User: What surface does this minibinder cover on its target, a bacterial DUF4879 domain-containing protein?

Target: MKKNKLAILLSLASLFGVNAYAQTEKPQEAPAAKNALTAQSQLLPNPESPIRADEKALDIKSEIAYIPAPPLTNMWVYAVGSTTCGWEYTSNLPVTNCDHGGNLLRAAVLEIGYGFNPIAGMNGVTLPGSMYSSTPVCITGGYYTWPCAAGQIVVGSLKEYSLDGYQNGLFRYQNTSTNWPHNTISTQINIR

Starting binder: MKYDENEEKFFDLLYQYSVKYGNGDPEEVIAKMTKEELKKLKELLKKSNLDPSIKSKFQKYLDR

Predicted complex (target, then binder):
Amino acid sequence: MKKNKLAILLSLASLFGVNAYAQTEKPQEAPAAKNALTAQSQLLPNPESPIRADEKALDIKSEIAYIPAPPLTNMWVYAVGSTTCGWEYTSNLPVTNCDHGGNLLRAAVLEIGYGFNPIAGMNGVTLPGSMYSSTPVCITGGYYTWPCAAGQIVVGSLKEYSLDGYQNGLFRYQNTSTNWPHNTISTQINIR
Amino acid sequence: MKYDENEEKFFDLLYQYSVKYGNGDPEEVIAKMTKEELKKLKELLKKSNLDPSIKSKFQKYLDR
Repeated sequence: MKKNKLAILLSLASLFGVNAYAQTEKPQEAPAAKNALTAQSQLLPNPESPIRADEKALDIKSEIAYIPAPPLTNMWVYAVGSTTCGWEYTSNLPVTNCDHGGNLLRAAVLEIGYGFNPIAGMNGVTLPGSMYSSTPVCITGGYYTWPCAAGQIVVGSLKEYSLDGYQNGLFRYQNTSTNWPHNTISTQINIR
Repeated sequence: MKYDENEEKFFDLLYQYSVKYGNGDPEEVIAKMTKEELKKLKELLKKSNLDPSIKSKFQKYLDR
């Protein structure tokens, strides 16, 4: 809880008798998460938790001057976004920490390698056509980064899915590697 | 499924266009490719031994 001090913290809460010092109801205590999902924001890597690249899984392909399609080797739900929460970074979470909601709900999946059959769903229901963004991912300084500069080797993608119409639920994503024998891998998260 | 050189070349070529067009989704990449760029991709798909349902899916994207 950041907030303080001082005189003019105008977070209005409909409180009775709680602020002996001045006020008032301080209105909006909720962070203004709405702005994080505006069309003007691109979901960028979290600088406080950069993602170390597993170059070993891609070594053969990344050492070739002409790069074949990298095998699909890993994926996870990188972030979940909503009107209520903005983007929450979720890479190691089985369930979101924020209680998401509002008019917009989105999930971003980071996948390493190249696949040909992305499938996203909520609560066991496949959501065809729900992908609204697919951003190439590359390696810079040993970390997965995006957007990529011209000439960088693309090793994966960040795929963003619209889950609008849901307030919560089990998001599941899978994709199938282009490399023989075409393994399918999946990831999921419970969205509060 | 057995290794198939035409299948491998198909996906490698598609990946190269994913890089060119800056998009990691094969369907969206195919939608951006020119008629000339699609010629080789169509040829490789035809010659490949990809599972028929996968072939049909990609053929649908390629027939525009």

Expert: It covers a patch made mostly of loops, including target residues Tyr66 to Pro70, Tyr114 to Asn117 and Thr178 to His182. The binder's first helix supplies many of the contacts. All structures and outcomes here are computed, and none has been checked by experiment.

User: What happens with the binder mutations Glu7 to Met and Glu28 to Gln?

Expert: Glu7, in the first helix, hydrogen bonds to target His182, and Glu28, in the second, grazes target Met131. The mutant is predicted to bind better and becomes the parent, the design that further mutations build on. Both new residues touch the same partners only lightly, while binder Gln16 and Gly24 gain hydrogen bonds to the target backbone. Shedding two negative charges may help, but the credit cannot be divided.

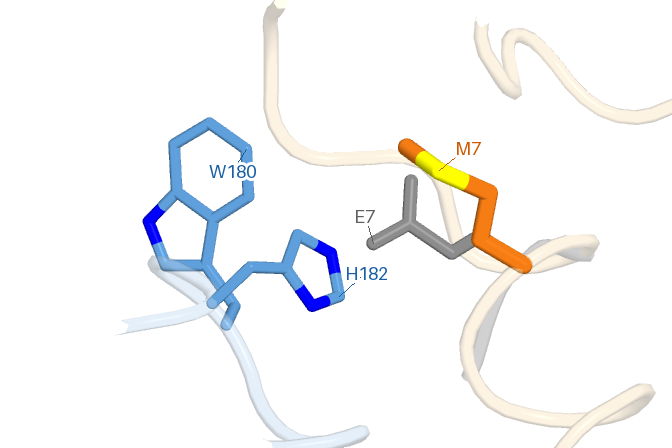
Glu7 to Met near Trp180 and His182, with the old side chain gray, the new one orange and target residues blue. The close-ups each come from a single predicted structure, whose polar contacts are dashed; the text counts only contacts that most of the models share.

User: How about Phe11 to Met with Asp25 to Ser?

Expert: Phe11, in the first helix, lies against target Phe116 and Thr178. Loop residue Asp25 touches target Met131, and its backbone bonds to Ser134. The pair is predicted to be strongly deleterious. Met11 keeps both neighbors, but Ser25 loses the bond. A flexible chain may replace a flat ring poorly, though either mutation could be responsible.

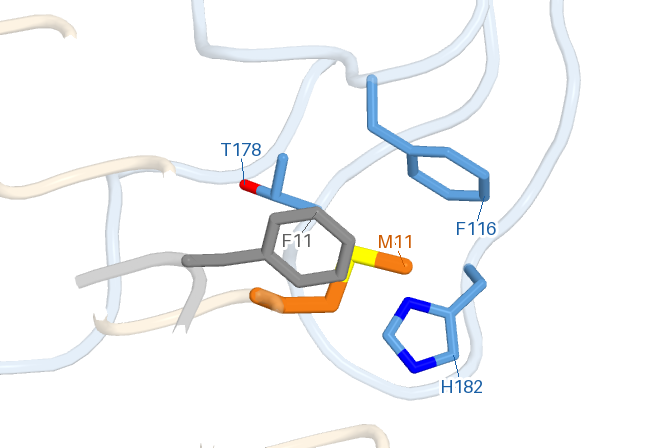
Phe11 to Met beside target Phe116, Thr178 and His182.

User: And Asp12 to Trp with Gln16 to Asp?

Expert: Both first-helix residues touch target Tyr66, and they bond to the backbone of Ala69 and Ile67, respectively. This mutant comes out far behind in the prediction. Trp12 retains only a contact with target Pro68, and Asp16 has no lasting partner. Losing both bonds probably loosens the hold on this loop.

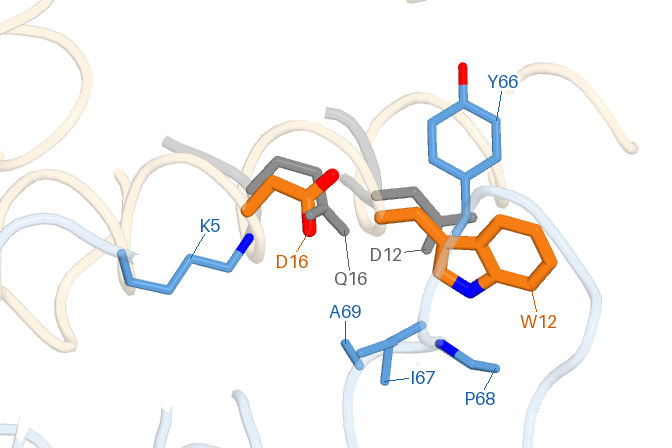
Asp12 to Trp and Gln16 to Asp along target Tyr66 to Ala69.

User: What about Tyr3 to Lys and Asp12 to Asn?

Expert: Tyr3, in the N-terminal loop, rests on target Trp180, while Asp12 meets Tyr66, Pro68 and the Ala69 backbone. The change is predicted to be neutral, so the parent stays. Lys3 still reaches Trp180, and the similarly sized Asn12 keeps Pro68 and the hydrogen bond. Position 12 apparently does not need its charge.

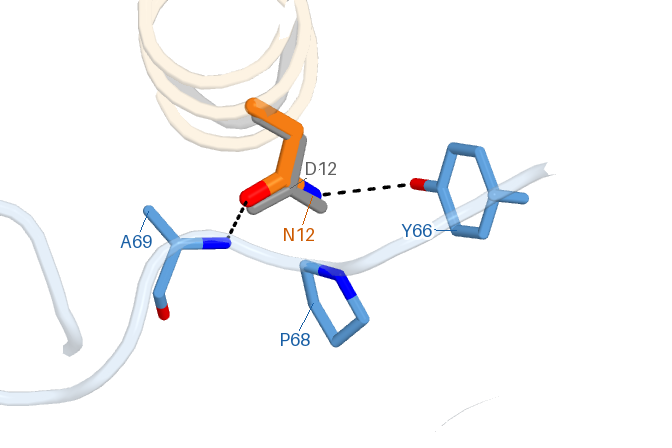
Asp12 to Asn beside target Tyr66, Pro68 and Ala69.

User: Suppose Asn23 goes to Phe and Gln28 to Leu?

Expert: Loop residue Asn23 brushes target Ser134 and Pro136, and Gln28 brushes Met131. The result is computed to be unfavorable. Phe23 only skims target Pro136 and Val154, Leu28 finds no steady partner, and binder Gly24 loses hydrogen bonds. The added hydrophobic surface seems to find little to bury against.

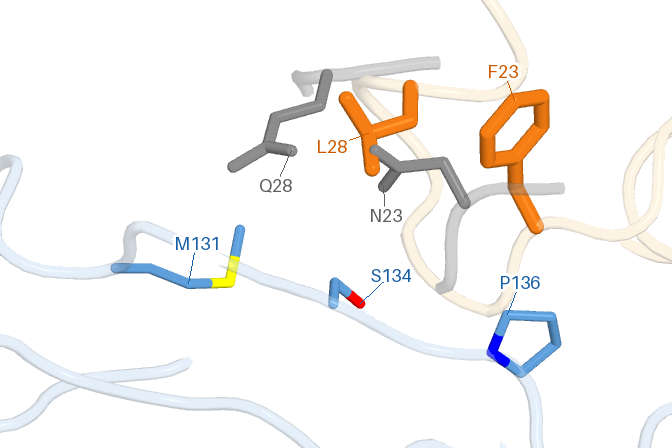
Asn23 to Phe and Gln28 to Leu near target Met131, Ser134 and Pro136.

User: What do Lys2 to Phe and Phe11 to Tyr do?

Expert: Lys2 lies at the edge of target Trp180, and Phe11 meets Phe116 and Thr178. Together the mutations are predicted to impair binding. Phe2 stays peripheral, while Tyr11 keeps both partners and adds target His182. Burying a hydroxyl may carry a cost, but the contacts give no clear explanation.

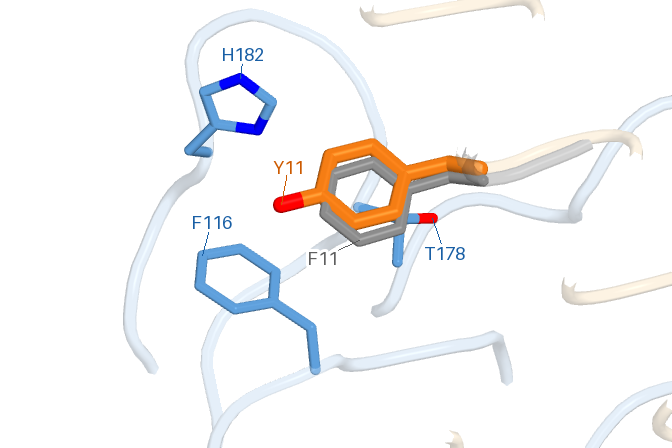
Phe11 to Tyr among target Phe116, Thr178 and His182.

User: And Phe11 to Arg with Tyr15 to Phe?

Expert: One helical turn from Phe11 and its partner Phe116, Tyr15 nestles among target Ile67 to Pro70, Tyr114 and Val154, bonding to the Val154 backbone. The mutant is predicted to bind far worse. No reliable bound arrangement emerges, so its contacts are unknown. A charge in a hydrophobic site and the missing hydroxyl are both plausible causes.

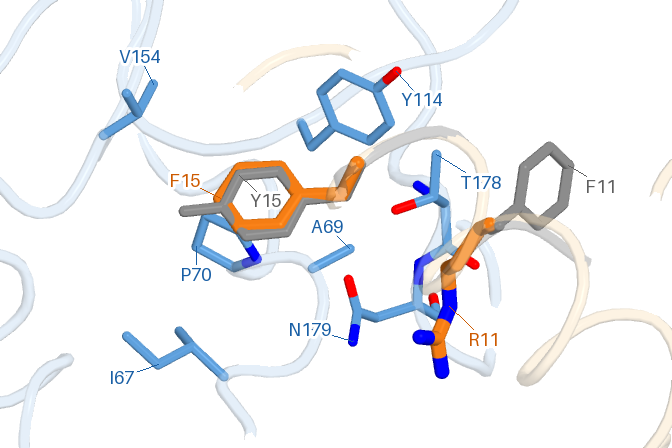
Phe11 to Arg and Tyr15 to Phe, overlaid on the parent's pose near target Pro70, Tyr114, Val154 and Thr178.

User: How do Gln16 to Val and Gly24 to Ala fare?

Expert: Gln16 touches target Tyr66 and bonds to the Ile67 backbone. Gly24, in the loop after the first helix, bonds through its backbone to target Ser134 and Lys159. The pair comes out ahead in the prediction and is carried forward. The binder settles differently, with Ala24 against target Tyr114 and Gly156, Val16 just reaching Ile67, and Glu8 and Phe11 engaging His182. Snugger packing may outweigh the lost hydrogen bonds, including that of Asp12, though neither mutation is isolated.

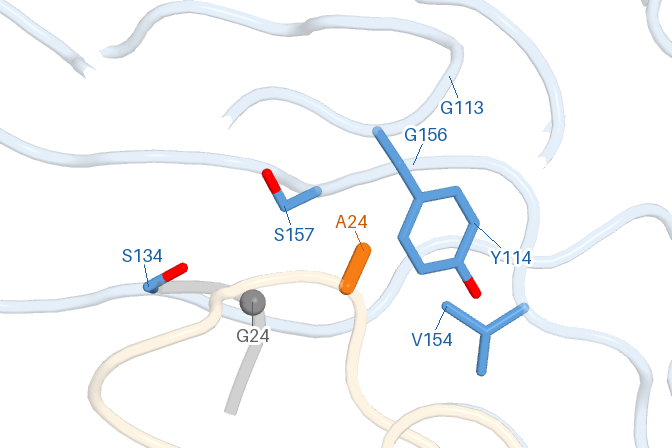
Gly24 to Ala near target Tyr114, Ser134 and Gly156.

User: What follows from Tyr3 to Lys with Ile54 to His?

Expert: Tyr3 sits on target Trp180, and Ile54, in the fourth helix, leans on Phe116 and Asn117. The outcome is computed to be highly unfavorable. Lys3 keeps its contact and His54 even adds a bond to Asn117, but binder Glu8 and Phe11 lose target His182. Since Lys3 appears in a neutral mutant, the likelier cause is a polar ring replacing an aliphatic side chain.

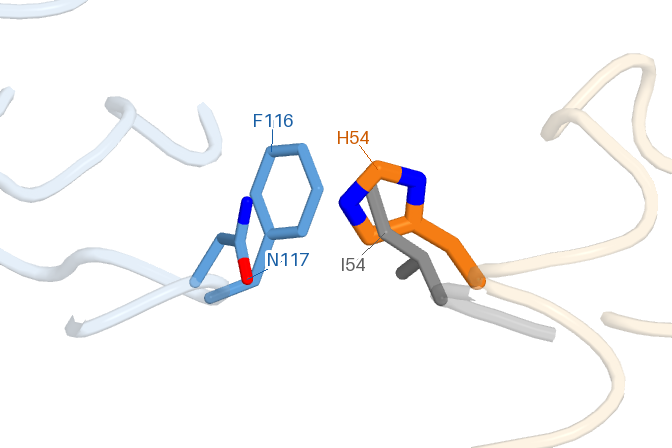
Ile54 to His beside target Phe116 and Asn117.

User: What if Ile54 goes to Phe, with Asn23 to Val?

Expert: Ile54 has those same partners, and Asn23 lightly touches target Tyr114, Pro136 and Val154. These mutations are predicted to impair binding severely. Phe54 still meets Phe116 and Asn117, and Val23 grazes only Pro136, while binder Phe11 loses His182 and Ala24 loses Tyr114. Position 54 may accommodate rings poorly whatever their polarity, though Val23 could share the blame.

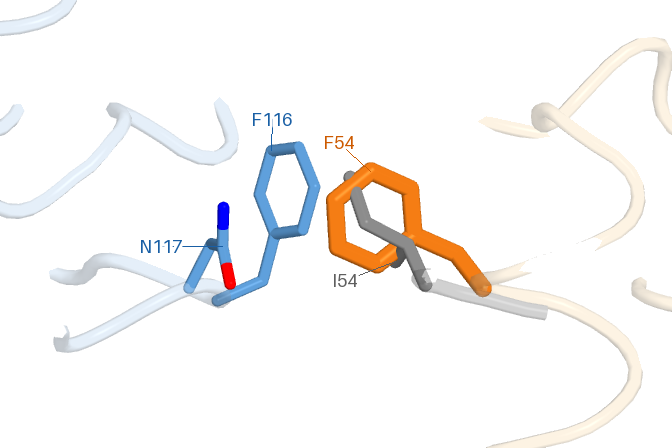
Ile54 to Phe beside target Phe116 and Asn117.

User: How about Ser18 to Ala and Lys57 to Arg?

Expert: Ser18, in the first helix, grazes target Tyr114. Lys57, in the fourth, bonds to target Asn117 and the Phe116 backbone. The pair is predicted to be beneficial and forms the new parent. Ala18 and Arg57 keep these contacts, and binder Leu50 replaces Phe58 against Phe116. Alanine may steady the helix, and arginine's broad guanidinium group may hold both bonds more easily.

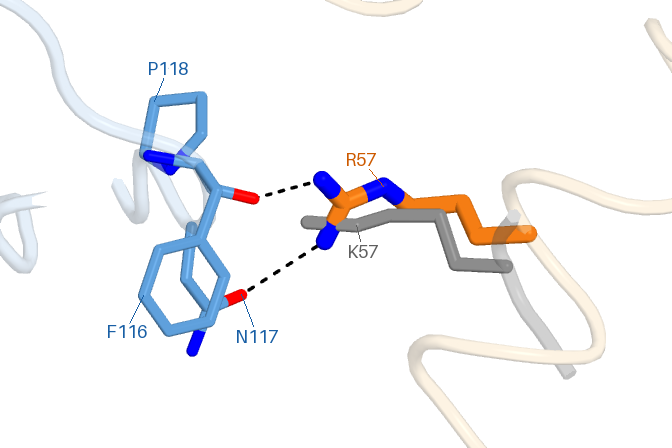
Lys57 to Arg near target Phe116, Asn117 and Pro118.

User: And Tyr3 to Lys with Asn23 to Ile?

Expert: Tyr3 contacts target Trp180, and Asn23 skirts Tyr114, Pro136 and Val154. The mutant is predicted to bind worse. Lys3 stays on Trp180 and Ile23 adds no firm contact, while binder Ala24 loses target Gly156 and Gln28 loses a bond to the Ser134 backbone. Asparagine may support a loop shape that hydrophobic replacements disturb.

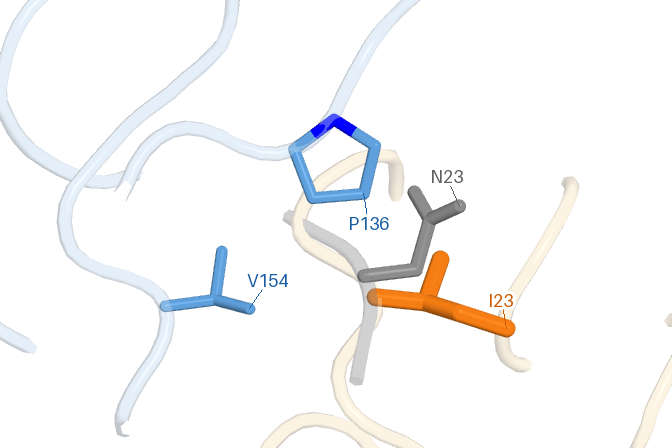
Asn23 to Ile near target Pro136 and Val154.

User: What about Val19 to Phe and Arg57 to Tyr?

Expert: Val19, in the first helix, has no persistent target contact, whereas Arg57 bonds to target Phe116 and Asn117. This combination is predicted to be highly deleterious. The model cannot place the binder with confidence. Tyrosine probably cannot reproduce arginine's bonds, and the bulk of Phe19 may also interfere.

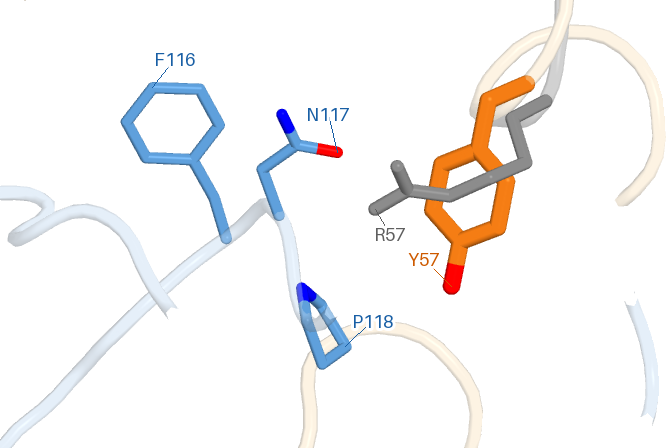
Arg57 to Tyr, overlaid on the parent's pose beside target Phe116, Asn117 and Pro118.

User: And Tyr3 to Lys with Arg57 to Lys?

Expert: Tyr3 covers target Trp180, and Arg57 holds Asn117 and the Phe116 backbone. The mutant falls far behind in the prediction. Lys3 retains its contact, but Lys57 bonds only to Asn117. Given the neutral mutant containing Lys3, this suggests that arginine matters beyond its charge, although that comparison involves a different parent.

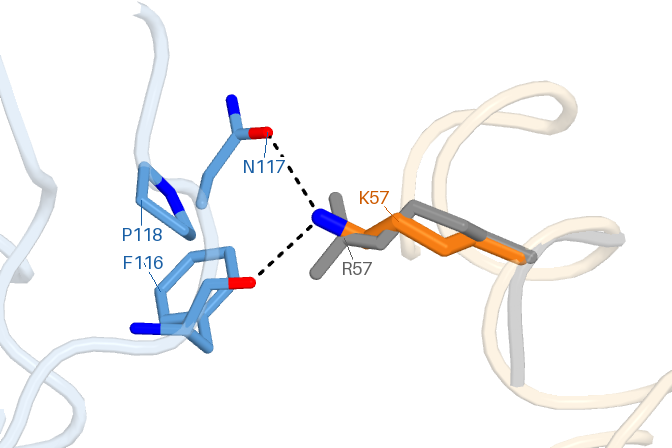
Arg57 to Lys near target Phe116, Asn117 and Pro118.

User: What do Tyr3 to Trp and Ala18 to Asp give?

Expert: Tyr3 lies on target Trp180, and Ala18 just reaches Tyr114. The pair is computed to be very unfavorable. Trp3 keeps the same partner, while Asp18 presses on Tyr114 and binder Ala24 loses both Tyr114 and Gly156. A carboxylate crowded against that ring is a plausible cause, though Trp3 may contribute.

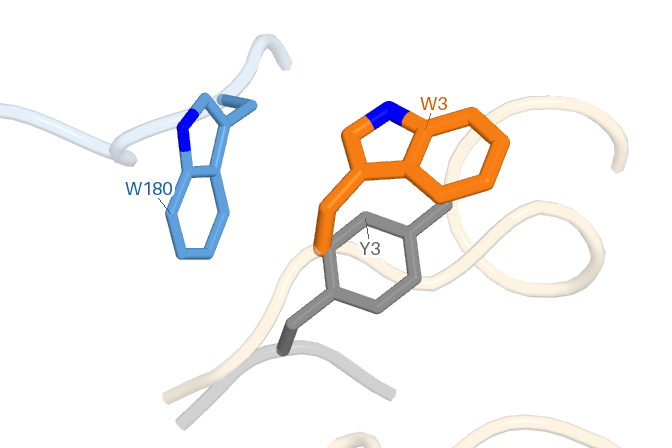
Tyr3 to Trp beside target Trp180.

User: How does Tyr3 to Lys do with Ala24 to Phe?

Expert: Tyr3 meets target Trp180, and Ala24 tucks against Tyr114 and Gly156. The change is predicted to impair binding. Lys3 keeps Trp180, and Phe24 reaches target Tyr114, Pro136, Val154 and Ser157, with backbone bonds to Ser134 and Lys159. However, the binder moves, and Glu8 and Phe11 lose target His182. The large ring seems to gain local contacts at the expense of the overall fit.

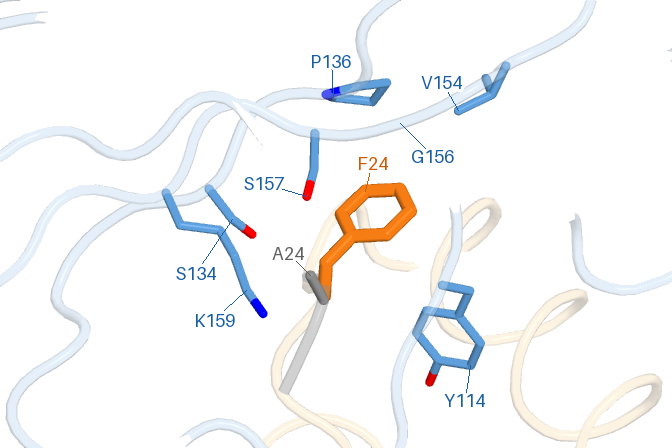
Ala24 to Phe near target Tyr114, Pro136, Val154 and Ser157, with the parent overlaid on the new pose.

User: And Phe11 to Leu with Tyr15 to Trp?

Expert: Phe11 spans target Phe116, Thr178 and His182, and Tyr15 fits among Ile67 to Pro70 and Tyr114. The mutant is predicted to bind much worse. Leu11 keeps only Phe116, while Trp15 bonds to the Tyr66 backbone but loses Ile67 and Pro68. Leucine probably underfills one site, and tryptophan may be too bulky for the other.

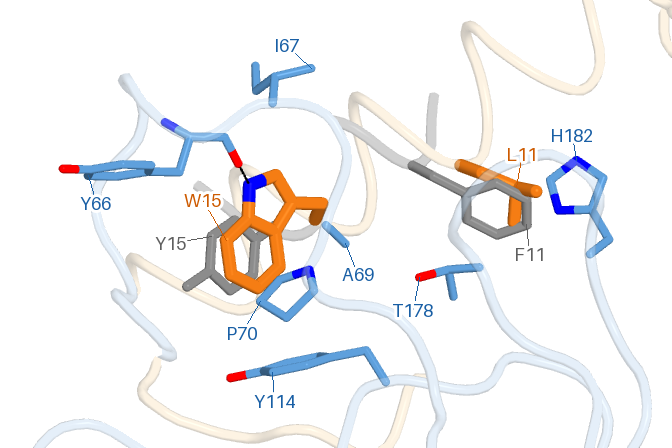
Phe11 to Leu and Tyr15 to Trp near target Tyr66, Pro70, Tyr114, Thr178 and His182.

User: Which design is best overall?

Expert: It is the one carrying Glu7 to Met, Gln16 to Val, Ser18 to Ala, Gly24 to Ala, Glu28 to Gln and Lys57 to Arg. It is predicted to bind far better than the starting binder, with a confidently modelled interface.

Final binder: MKYDENMEKFFDLLYVYAVKYGNADPEQVIAKMTKEELKKLKELLKKSNLDPSIKSRFQKYLDR

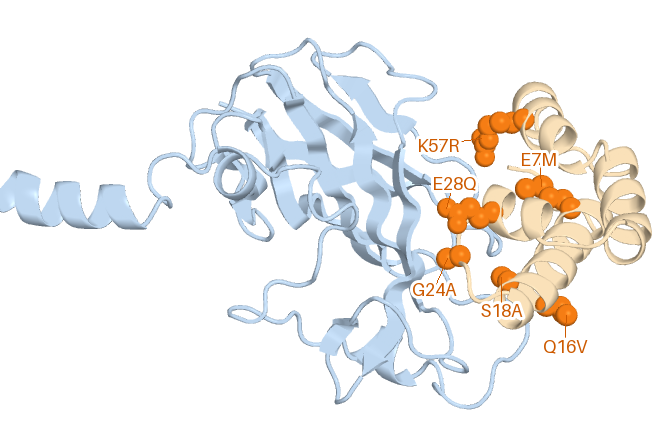
The final complex, with the target pale blue, the binder pale orange and the side chains that differ from the start as orange spheres.

User: So what does this target want from a binder?

Expert: The predictions favor an aromatic center on the binder's first helix, with Phe11 against target Phe116, Thr178 and His182, and Tyr15 between the Ile67 to Pro70 loop and Tyr114. They favor small residues at binder positions 18 and 24 beside target Tyr114, aliphatic Ile54 against Phe116, and Arg57 bonding to Asn117 and the Phe116 backbone. At the edges, binder Met7 and Glu8 meet target His182, Tyr3 meets Trp180, and Gln28 bonds to the Ser134 backbone.

Because the mutations come in pairs, individual preferences remain inferences. The predictions argue against replacing Phe11, Tyr15 or Arg57, and against rings at binder positions 24 or 54, an acid at 18, or hydrophobic residues at 23.